Target, molybdopterin-guanine dinucleotide biosynthesis protein B from Chengkuizengella: MKKPKVIQVVGYKNTGKTTLICKLIEKLQSAGYMVGVIKHDAHEFELDMEGRDTWMYQKAGAHSIAITSDKGNETCIIHKKYTPLNEIIKNMKDKDIIIVEGFKLEKYQKIVMIKSEDDIELLSSLENVIAAVTWIPVEFNEIPVFSINDIHSISSVIYPEK

Starting design, a 72-residue minibinder: MTLAEARRKFPVGAEVYFEDAASNDDDPDPPAVVLAVFKQRGKPYARIRTYDHYYGKYLIERVRVFRMRLIQ

Modelled complex:
């Protein structure tokens, strides 16, 4: 069974990470690839709405909740536990590509967002950098550098055609 | 800012928030404690100690001083 390709997108806040990830999803999905996304959230989050049955089940102490809809073609599962990144990836084996935002200490291949010259030092301080995506003209000869608008070239680094 | 100005603003033991390159856009800036302020390649840096809740341990990191702000 072919394993998914895992790519981290890293960069300081407001460098276009979310914009790039959304554009990559669109490009790769339209080319027929199954795309997964994993995000680290450093604070508590709540995806369920207060007052819904499932929210009430969680507040009553359920350790897992599942909601599935044949009309919506969606399933949501909430586990009240910490799950490490490698385990989340294992649960996404049916994907061709998994894009990961965050997870500072993880060592998967990385695309680094560069918005200013002060960001350039990330290219030498982070492990496994395979490309930079920039808002500004940047000279850096060790890895490919792409404009944030060149989605075709960026996606080809992640998943080469041919 | 000069090294002298950076050391005055961020003395050893100062509590700061810092911009972290691995953070998502909607994450709060993480807190840290300043361990040292020094100059490297003409630019002021701080060595900081921060707790990483995901890995459950303290990290020692080097951060540009301009990416820090004092906790108010």

The site was built largely from target loops, G11 to N14, D41 to H43 and G102 to E106, with the adjoining strands and helices. Its charge was mixed, with K13, K17, K39 and K104 alongside D41, E101, D118, D119 and E121. The binder laid an acidic loop, E19 to D29, across this surface, and also reached it through Y54, Y55 and the stretch from L59 to R67. All structures and outcomes here were predicted by computation, and none was tested experimentally.

The first mutant, D52E, lengthened a binder strand residue that had no steady contact with the target. In the predictions, it appeared to improve binding and became the running best. E52 only grazed target H40 and K104, while binder S23 gained packing on target K13 and binder Y54 a hydrogen bond to the backbone of target T83. The longer side chain may have brought its charge nearer K104, though the shifts elsewhere could have mattered as much.

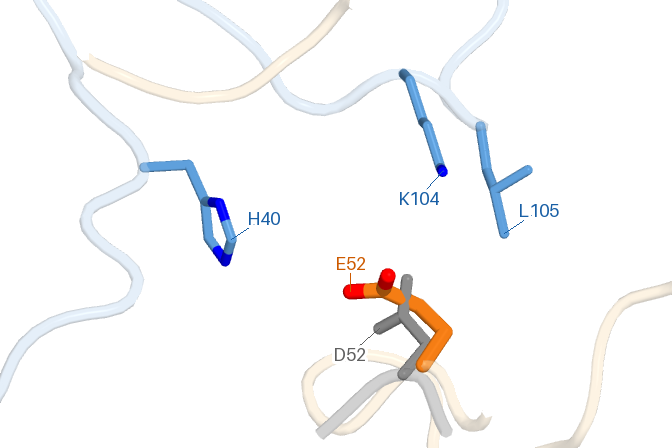
D52E with target H40, K104 and L105, showing the old side chain in gray, the new one in orange and target residues in blue. These views use one predicted model apiece and draw its polar contacts as dashes; the text counts only contacts that most of the models share.

A21L changed a binder loop alanine that lay against target Y12 and L122 and shared a backbone hydrogen bond with target G11. The predicted binding outlook was likely neutral, and alanine stayed. Leucine extended the packing to target G11, K104 and L126 but lost the hydrogen bond, so gain and loss may have cancelled.

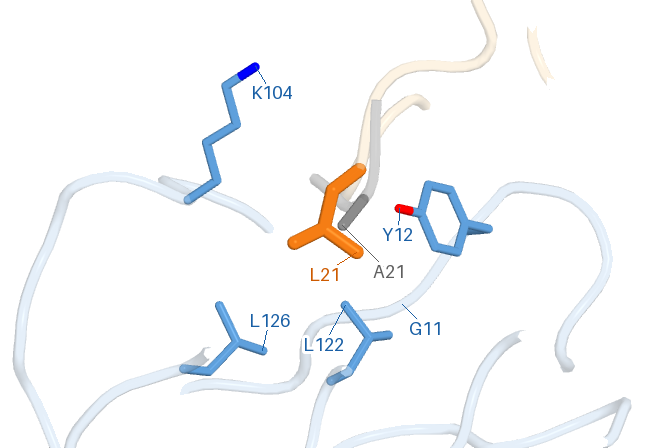
A21L among target G11, Y12, K104, L122 and L126.

A22D put a charge at the next loop position, where alanine rested on target K104. It yielded a binder expected to grip about as firmly as the running best, and was not kept. D22 touched target H40 and hydrogen-bonded to the backbone of target F103 and K104. However, binder A21 lost its bond to target G11, which suggested another even trade.

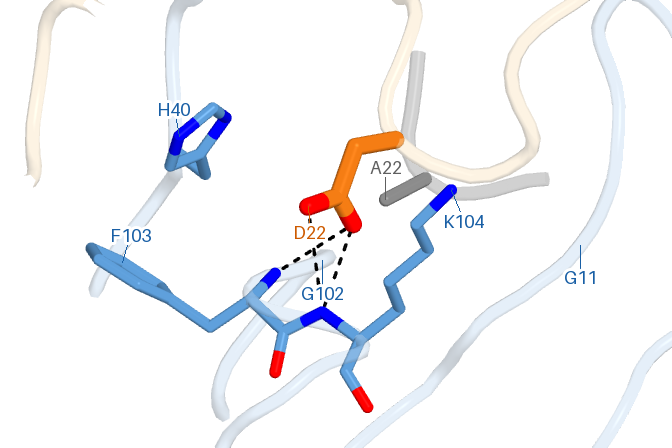
A22D beside target G11, H40, F103 and K104.

P28D replaced a binder loop proline that leaned on target H43. In terms of predicted binding, it was a large step backward from the running best and was dropped. The mutant could not be placed reliably on the target, leaving no contacts to interpret. Losing proline's rigid ring, while adding charge to an already acidic loop, may have disturbed the loop's shape.

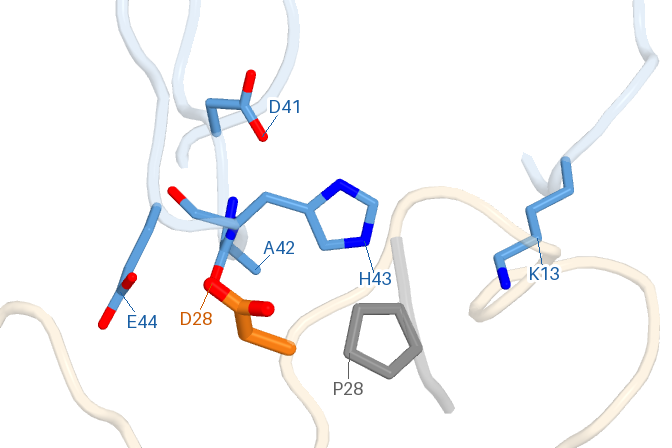
P28D laid onto the earlier design's pose, with target K13, D41, A42 and H43.

P31E altered a binder strand proline that made no lasting contact with the target. Grafting it onto the running best improved the modelled grip, so the running best became D52E+P31E. E31 made no lasting contact either, although binder E52 now settled against target K104. The contacts did not really explain the gain, which may have been indirect.

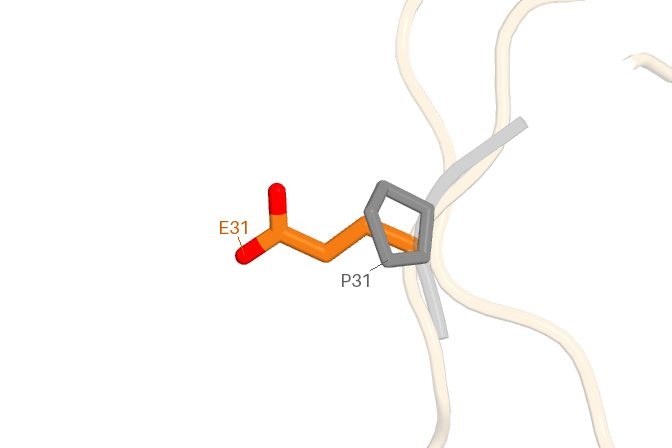
P31E, with no target residue near enough to be drawn.

Y55A removed a binder loop tyrosine that lay against target L105 and E106, hydrogen-bonding to E106 and to the L105 backbone. Following this mutation, the complex was predicted to be much less stable, and tyrosine was retained. Alanine scarcely reached L105, and neighbouring binder Y54 lost its bonds to the backbone of target T83 and L85. The ring probably both supplied contact surface and steadied its own loop.

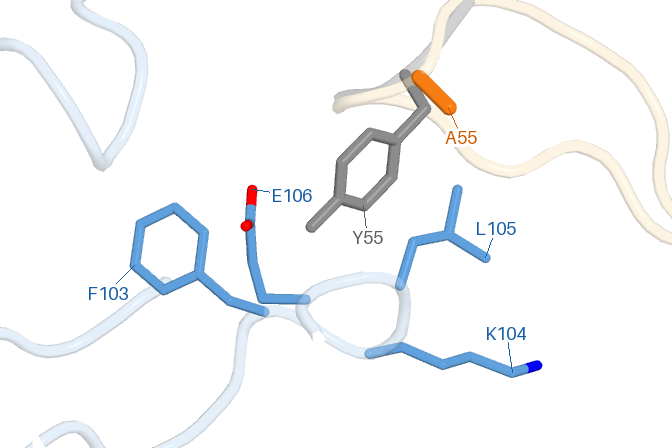
Y55A facing target F103, K104, L105 and E106.

D27V changed a binder loop aspartate that hydrogen-bonded to target H43 and the backbone of target A42, close to the like charge of target D41. In the model, it appeared to impair binding severely and was discarded. Valine kept the backbone bond to target K13 and touched H43, but the bonds to A42 and H43 were gone. These seemed to be worth more than any relief from charge repulsion.

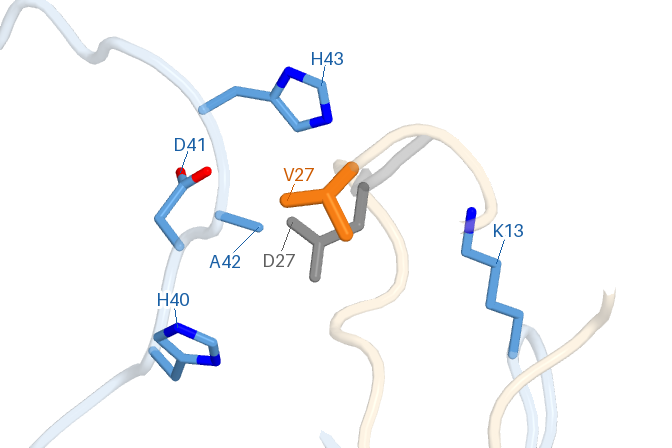
D27V near target K13, D41, A42 and H43.

Y55K placed a positive charge where the binder's tyrosine had packed and hydrogen-bonded at target L105 and E106. The computed binding outlook was likely negative, by a wide margin, and the running best stood. Lysine formed a salt bridge with E106 but gave up the tyrosine's other contacts. Taken with Y55A, this suggested that the position needed a broad ring, for which a charge pair was no substitute.

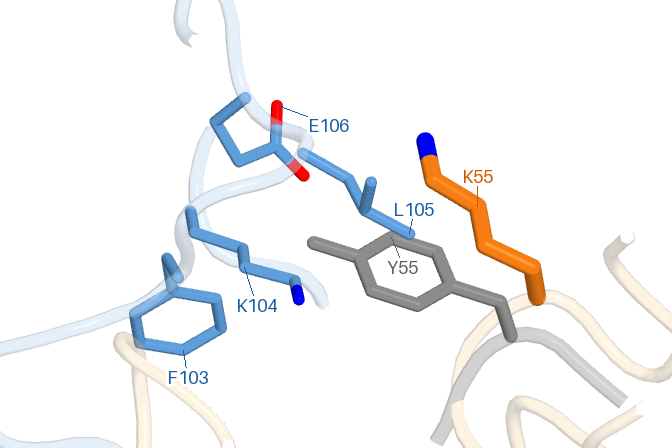
Y55K alongside target F103 to E106.

D25F replaced a binder loop aspartate that touched target K13, hydrogen-bonded to the backbone of target N14 and formed a salt bridge with target K17. It yielded a binder predicted to grip far less firmly than the running best, and was set aside. Phenylalanine merely rested against N14. A backbone amide and a nearby lysine make a natural site for an anion, which the ring presumably left unsatisfied.

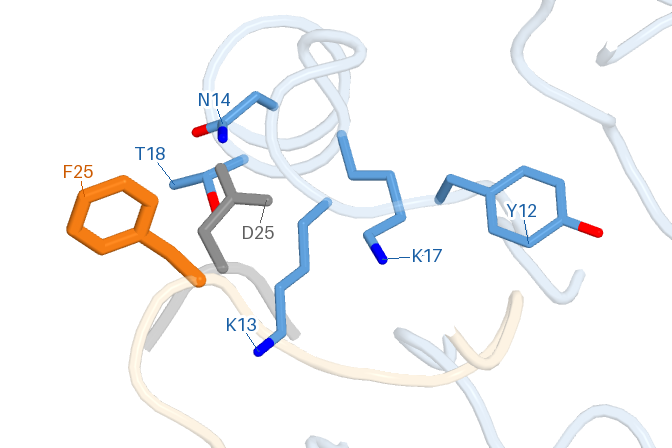
D25F with target K13, N14 and K17.

D25E offered a longer acid to the same target partners, K13, N14 and K17. In terms of predicted binding, it was neither a gain nor a loss, so aspartate remained. Glutamate reproduced the packing, the hydrogen bond and the salt bridge. The carboxylate therefore seemed to matter more here than the exact length of the side chain.

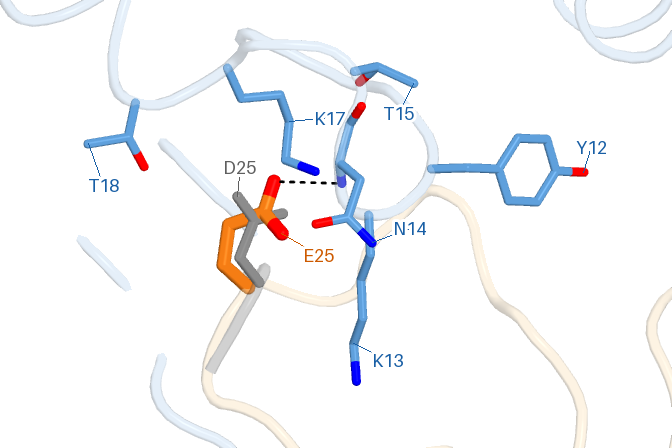
D25E with target K13, N14, T15 and K17.

N24W enlarged a binder loop asparagine that sat against target K39 and E101 and hydrogen-bonded to the backbone of target H40. Grafting it onto the running best greatly loosened the modelled grip, and it was not carried forward. Tryptophan still touched K39 and E101, but the H40 bond disappeared. Binder D26 also lost its salt bridge to target K39, and binder D27 its bond to target H43, as though the bulk had displaced the adjoining loop.

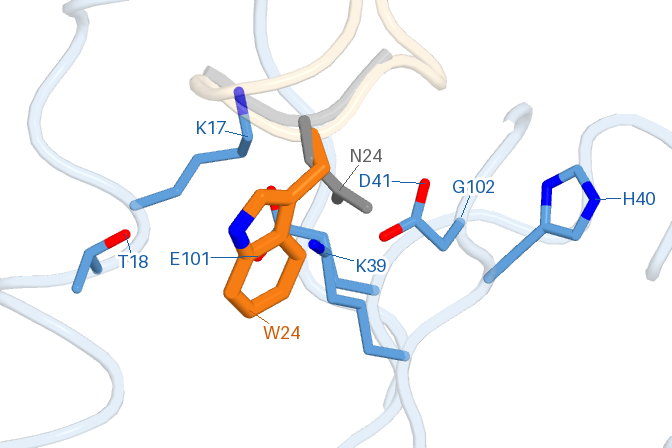
N24W among target K39, H40, D41 and E101.

P28A exchanged the binder proline lying on target H43 for a small, uncharged residue. Following this mutation, the computed complex was less stable, and proline stayed. Alanine only brushed target K13 and H43, and binder N24 lost its packing on target E101. Since alanine and aspartate both fared worse, proline's shape or rigidity probably helped seat the loop, with aspartate's charge perhaps an added cost.

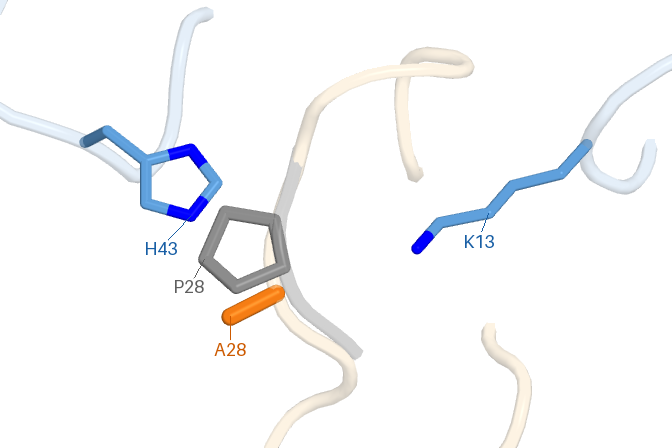
P28A next to target K13 and H43.

R67L removed a binder loop arginine that lay against target Y12, hydrogen-bonded to the backbone of target D118 and formed a salt bridge with target D119. In the predictions, it appeared to impair binding greatly and was rejected. No dependable bound arrangement emerged, so the cause was uncertain. Leucine plausibly lacked the reach and charge to engage this acidic patch.

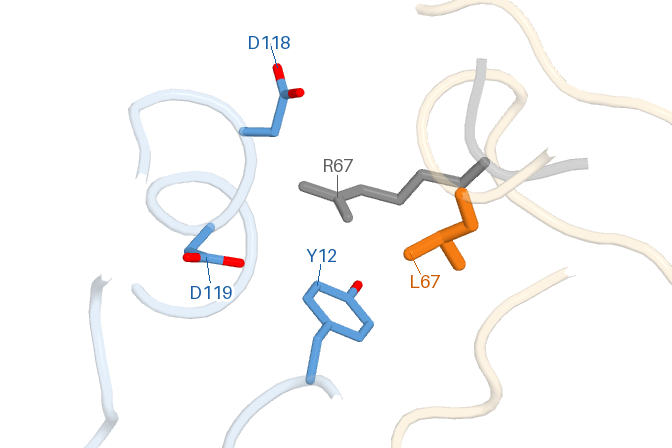
R67L near target Y12, D118 and D119.

N24R put a long, basic side chain in place of the binder asparagine that contacted target K39, H40 and E101. The predicted binding outlook was likely negative, strongly so, and the running best was unchanged. Arginine touched K39 and E101 but brought its positive charge close to the lysine. Binder D26 again lost its salt bridge to K39, as it had with tryptophan. Size was probably the shared problem, with repulsion possibly adding to it.

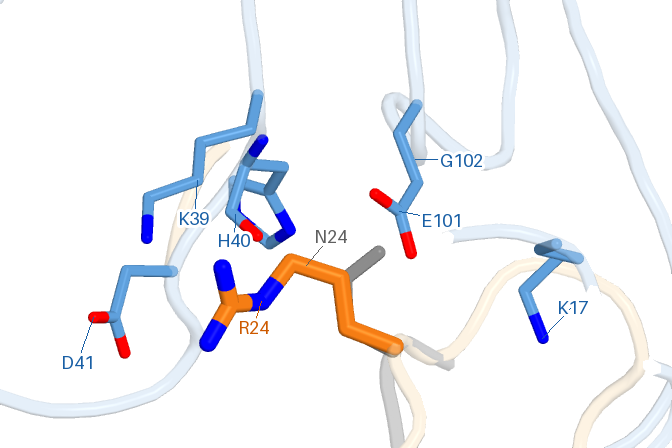
N24R beside target K39, H40, D41 and E101.

S23D added an acid to the binder loop where serine touched target K13 and hydrogen-bonded through its backbone to target K17. It yielded a binder expected to grip much less firmly than the running best, and serine was kept. The mutant's placement was too uncertain to read contacts from. Despite the nearby lysines, there may have been too little room for aspartate, or too much negative charge in the loop already.

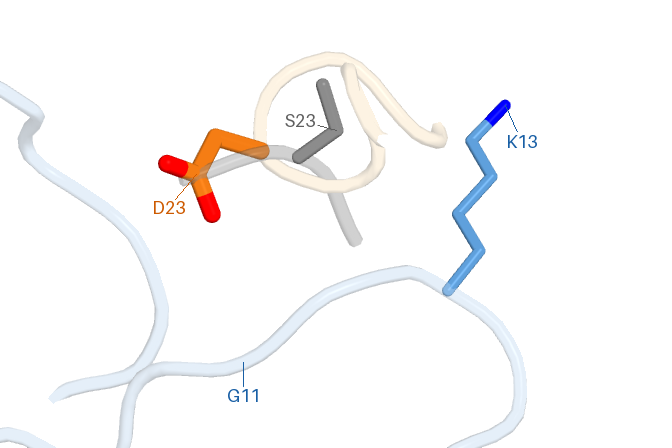
S23D laid onto the earlier design's pose, with target G11 and K13.

D27Y substituted an aromatic ring for the binder aspartate bonded to target H43 and the backbone of target A42. In terms of modelled binding, it was a major step backward and was not adopted. Tyrosine lay against target D41 and H43 but, like valine, made neither of those bonds. Binder N24 also lost its contacts with target K39 and H40. Both mutants suggested that packing could not replace the aspartate's hydrogen bonds.

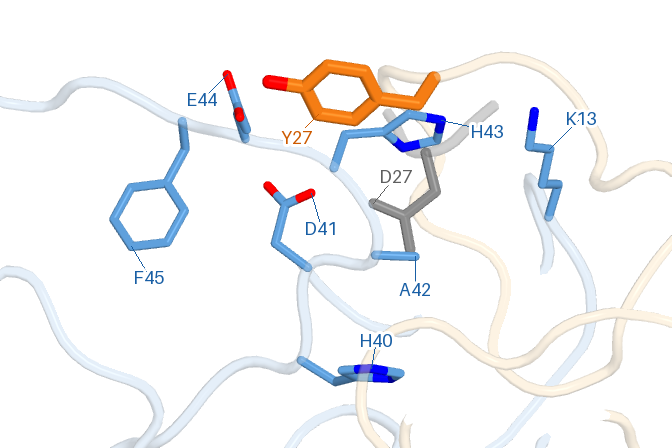
D27Y among target K13, H40, D41, A42 and H43.

N24T introduced a short, branched side chain where the binder's asparagine met target K39 and E101 and bonded to the backbone of target H40. Grafting it onto the running best improved the predicted grip, and D52E+P31E+N24T went forward. Threonine kept the packing without the H40 bond, so that bond seemed dispensable. Unlike tryptophan and arginine, it spared the salt bridge between binder D26 and target K39. Binder A21 and Y55 gained packing on target G11 and F103, respectively, although binder S23 lost its bond to target K17. A compact residue probably let the loop settle more comfortably.

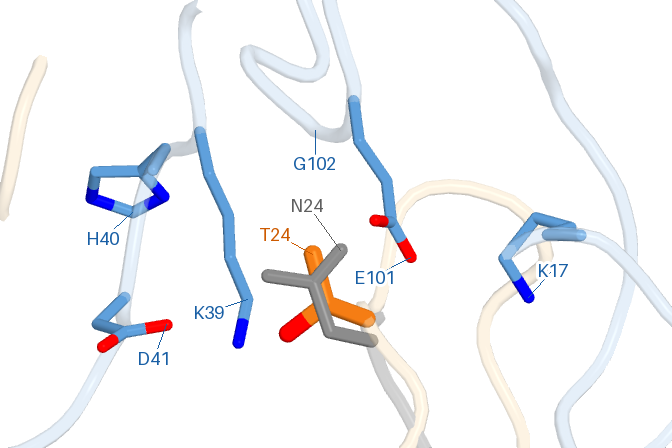
N24T with target K17, K39, H40 and E101.

A22F placed a large hydrophobic ring where the binder's alanine touched only target K104. Following this mutation, the complex was predicted to be more stable, and the mutant became the running best. F22 kept the K104 contact and reached target V10, K110 and L126, while binder S23 regained its bond to target K17. The ring likely filled a recess lined by aliphatic residues and lysine carbon chains, which neither alanine nor aspartate had occupied.

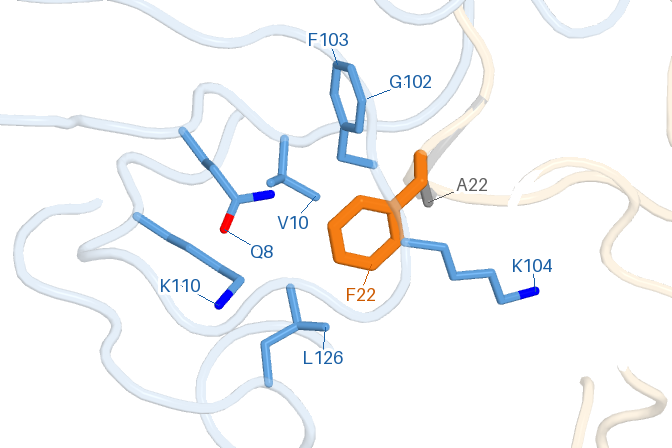
A22F among target V10, K104, K110 and L126.

The best design overall was A22F+N24T+P31E+D52E, predicted to bind far better than the start and with a confidently modelled interface.

Final sequence: MTLAEARRKFPVGAEVYFEDAFSTDDDPDPEAVVLAVFKQRGKPYARIRTYEHYYGKYLIERVRVFRMRLIQ

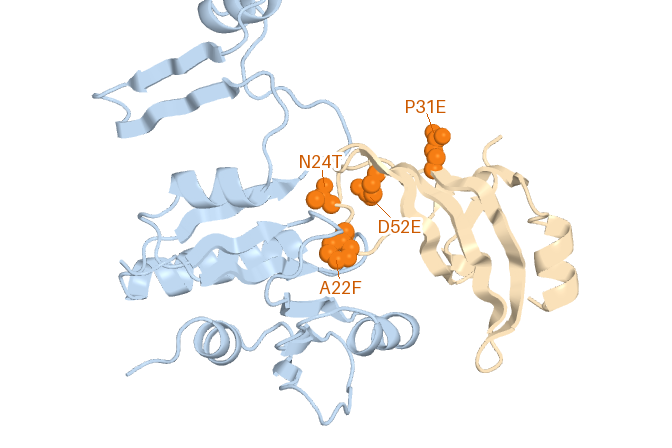
The whole final complex, with the target in pale blue, the binder in pale orange and side chains that differ from the start as orange spheres.

For this target, the predictions favored a binder loop that combined well-placed acids with close packing. Binder position 25 needed a carboxylate, short or long, for target N14 and K17, and position 27 did best with aspartate against target A42 and H43. The preferred loop also had phenylalanine at 22 reaching target V10 and L126, serine at 23, compact threonine at 24 and proline at 28. Beyond it, the predictions favored tyrosine at 55 on target L105 and E106, arginine at 67 by target Y12 and D119, and glutamates at 31 and 52, whose roles were less clear.

The changes to avoid, by the same predictions, were bulk at binder position 24, aspartate at 23 or 28, hydrophobic or aromatic replacements for the acids at 25 and 27, and loss of Y55 or R67. Extra contacts, as with A21L and A22D, brought no expected benefit when they came at the cost of the backbone hydrogen bond to target G11.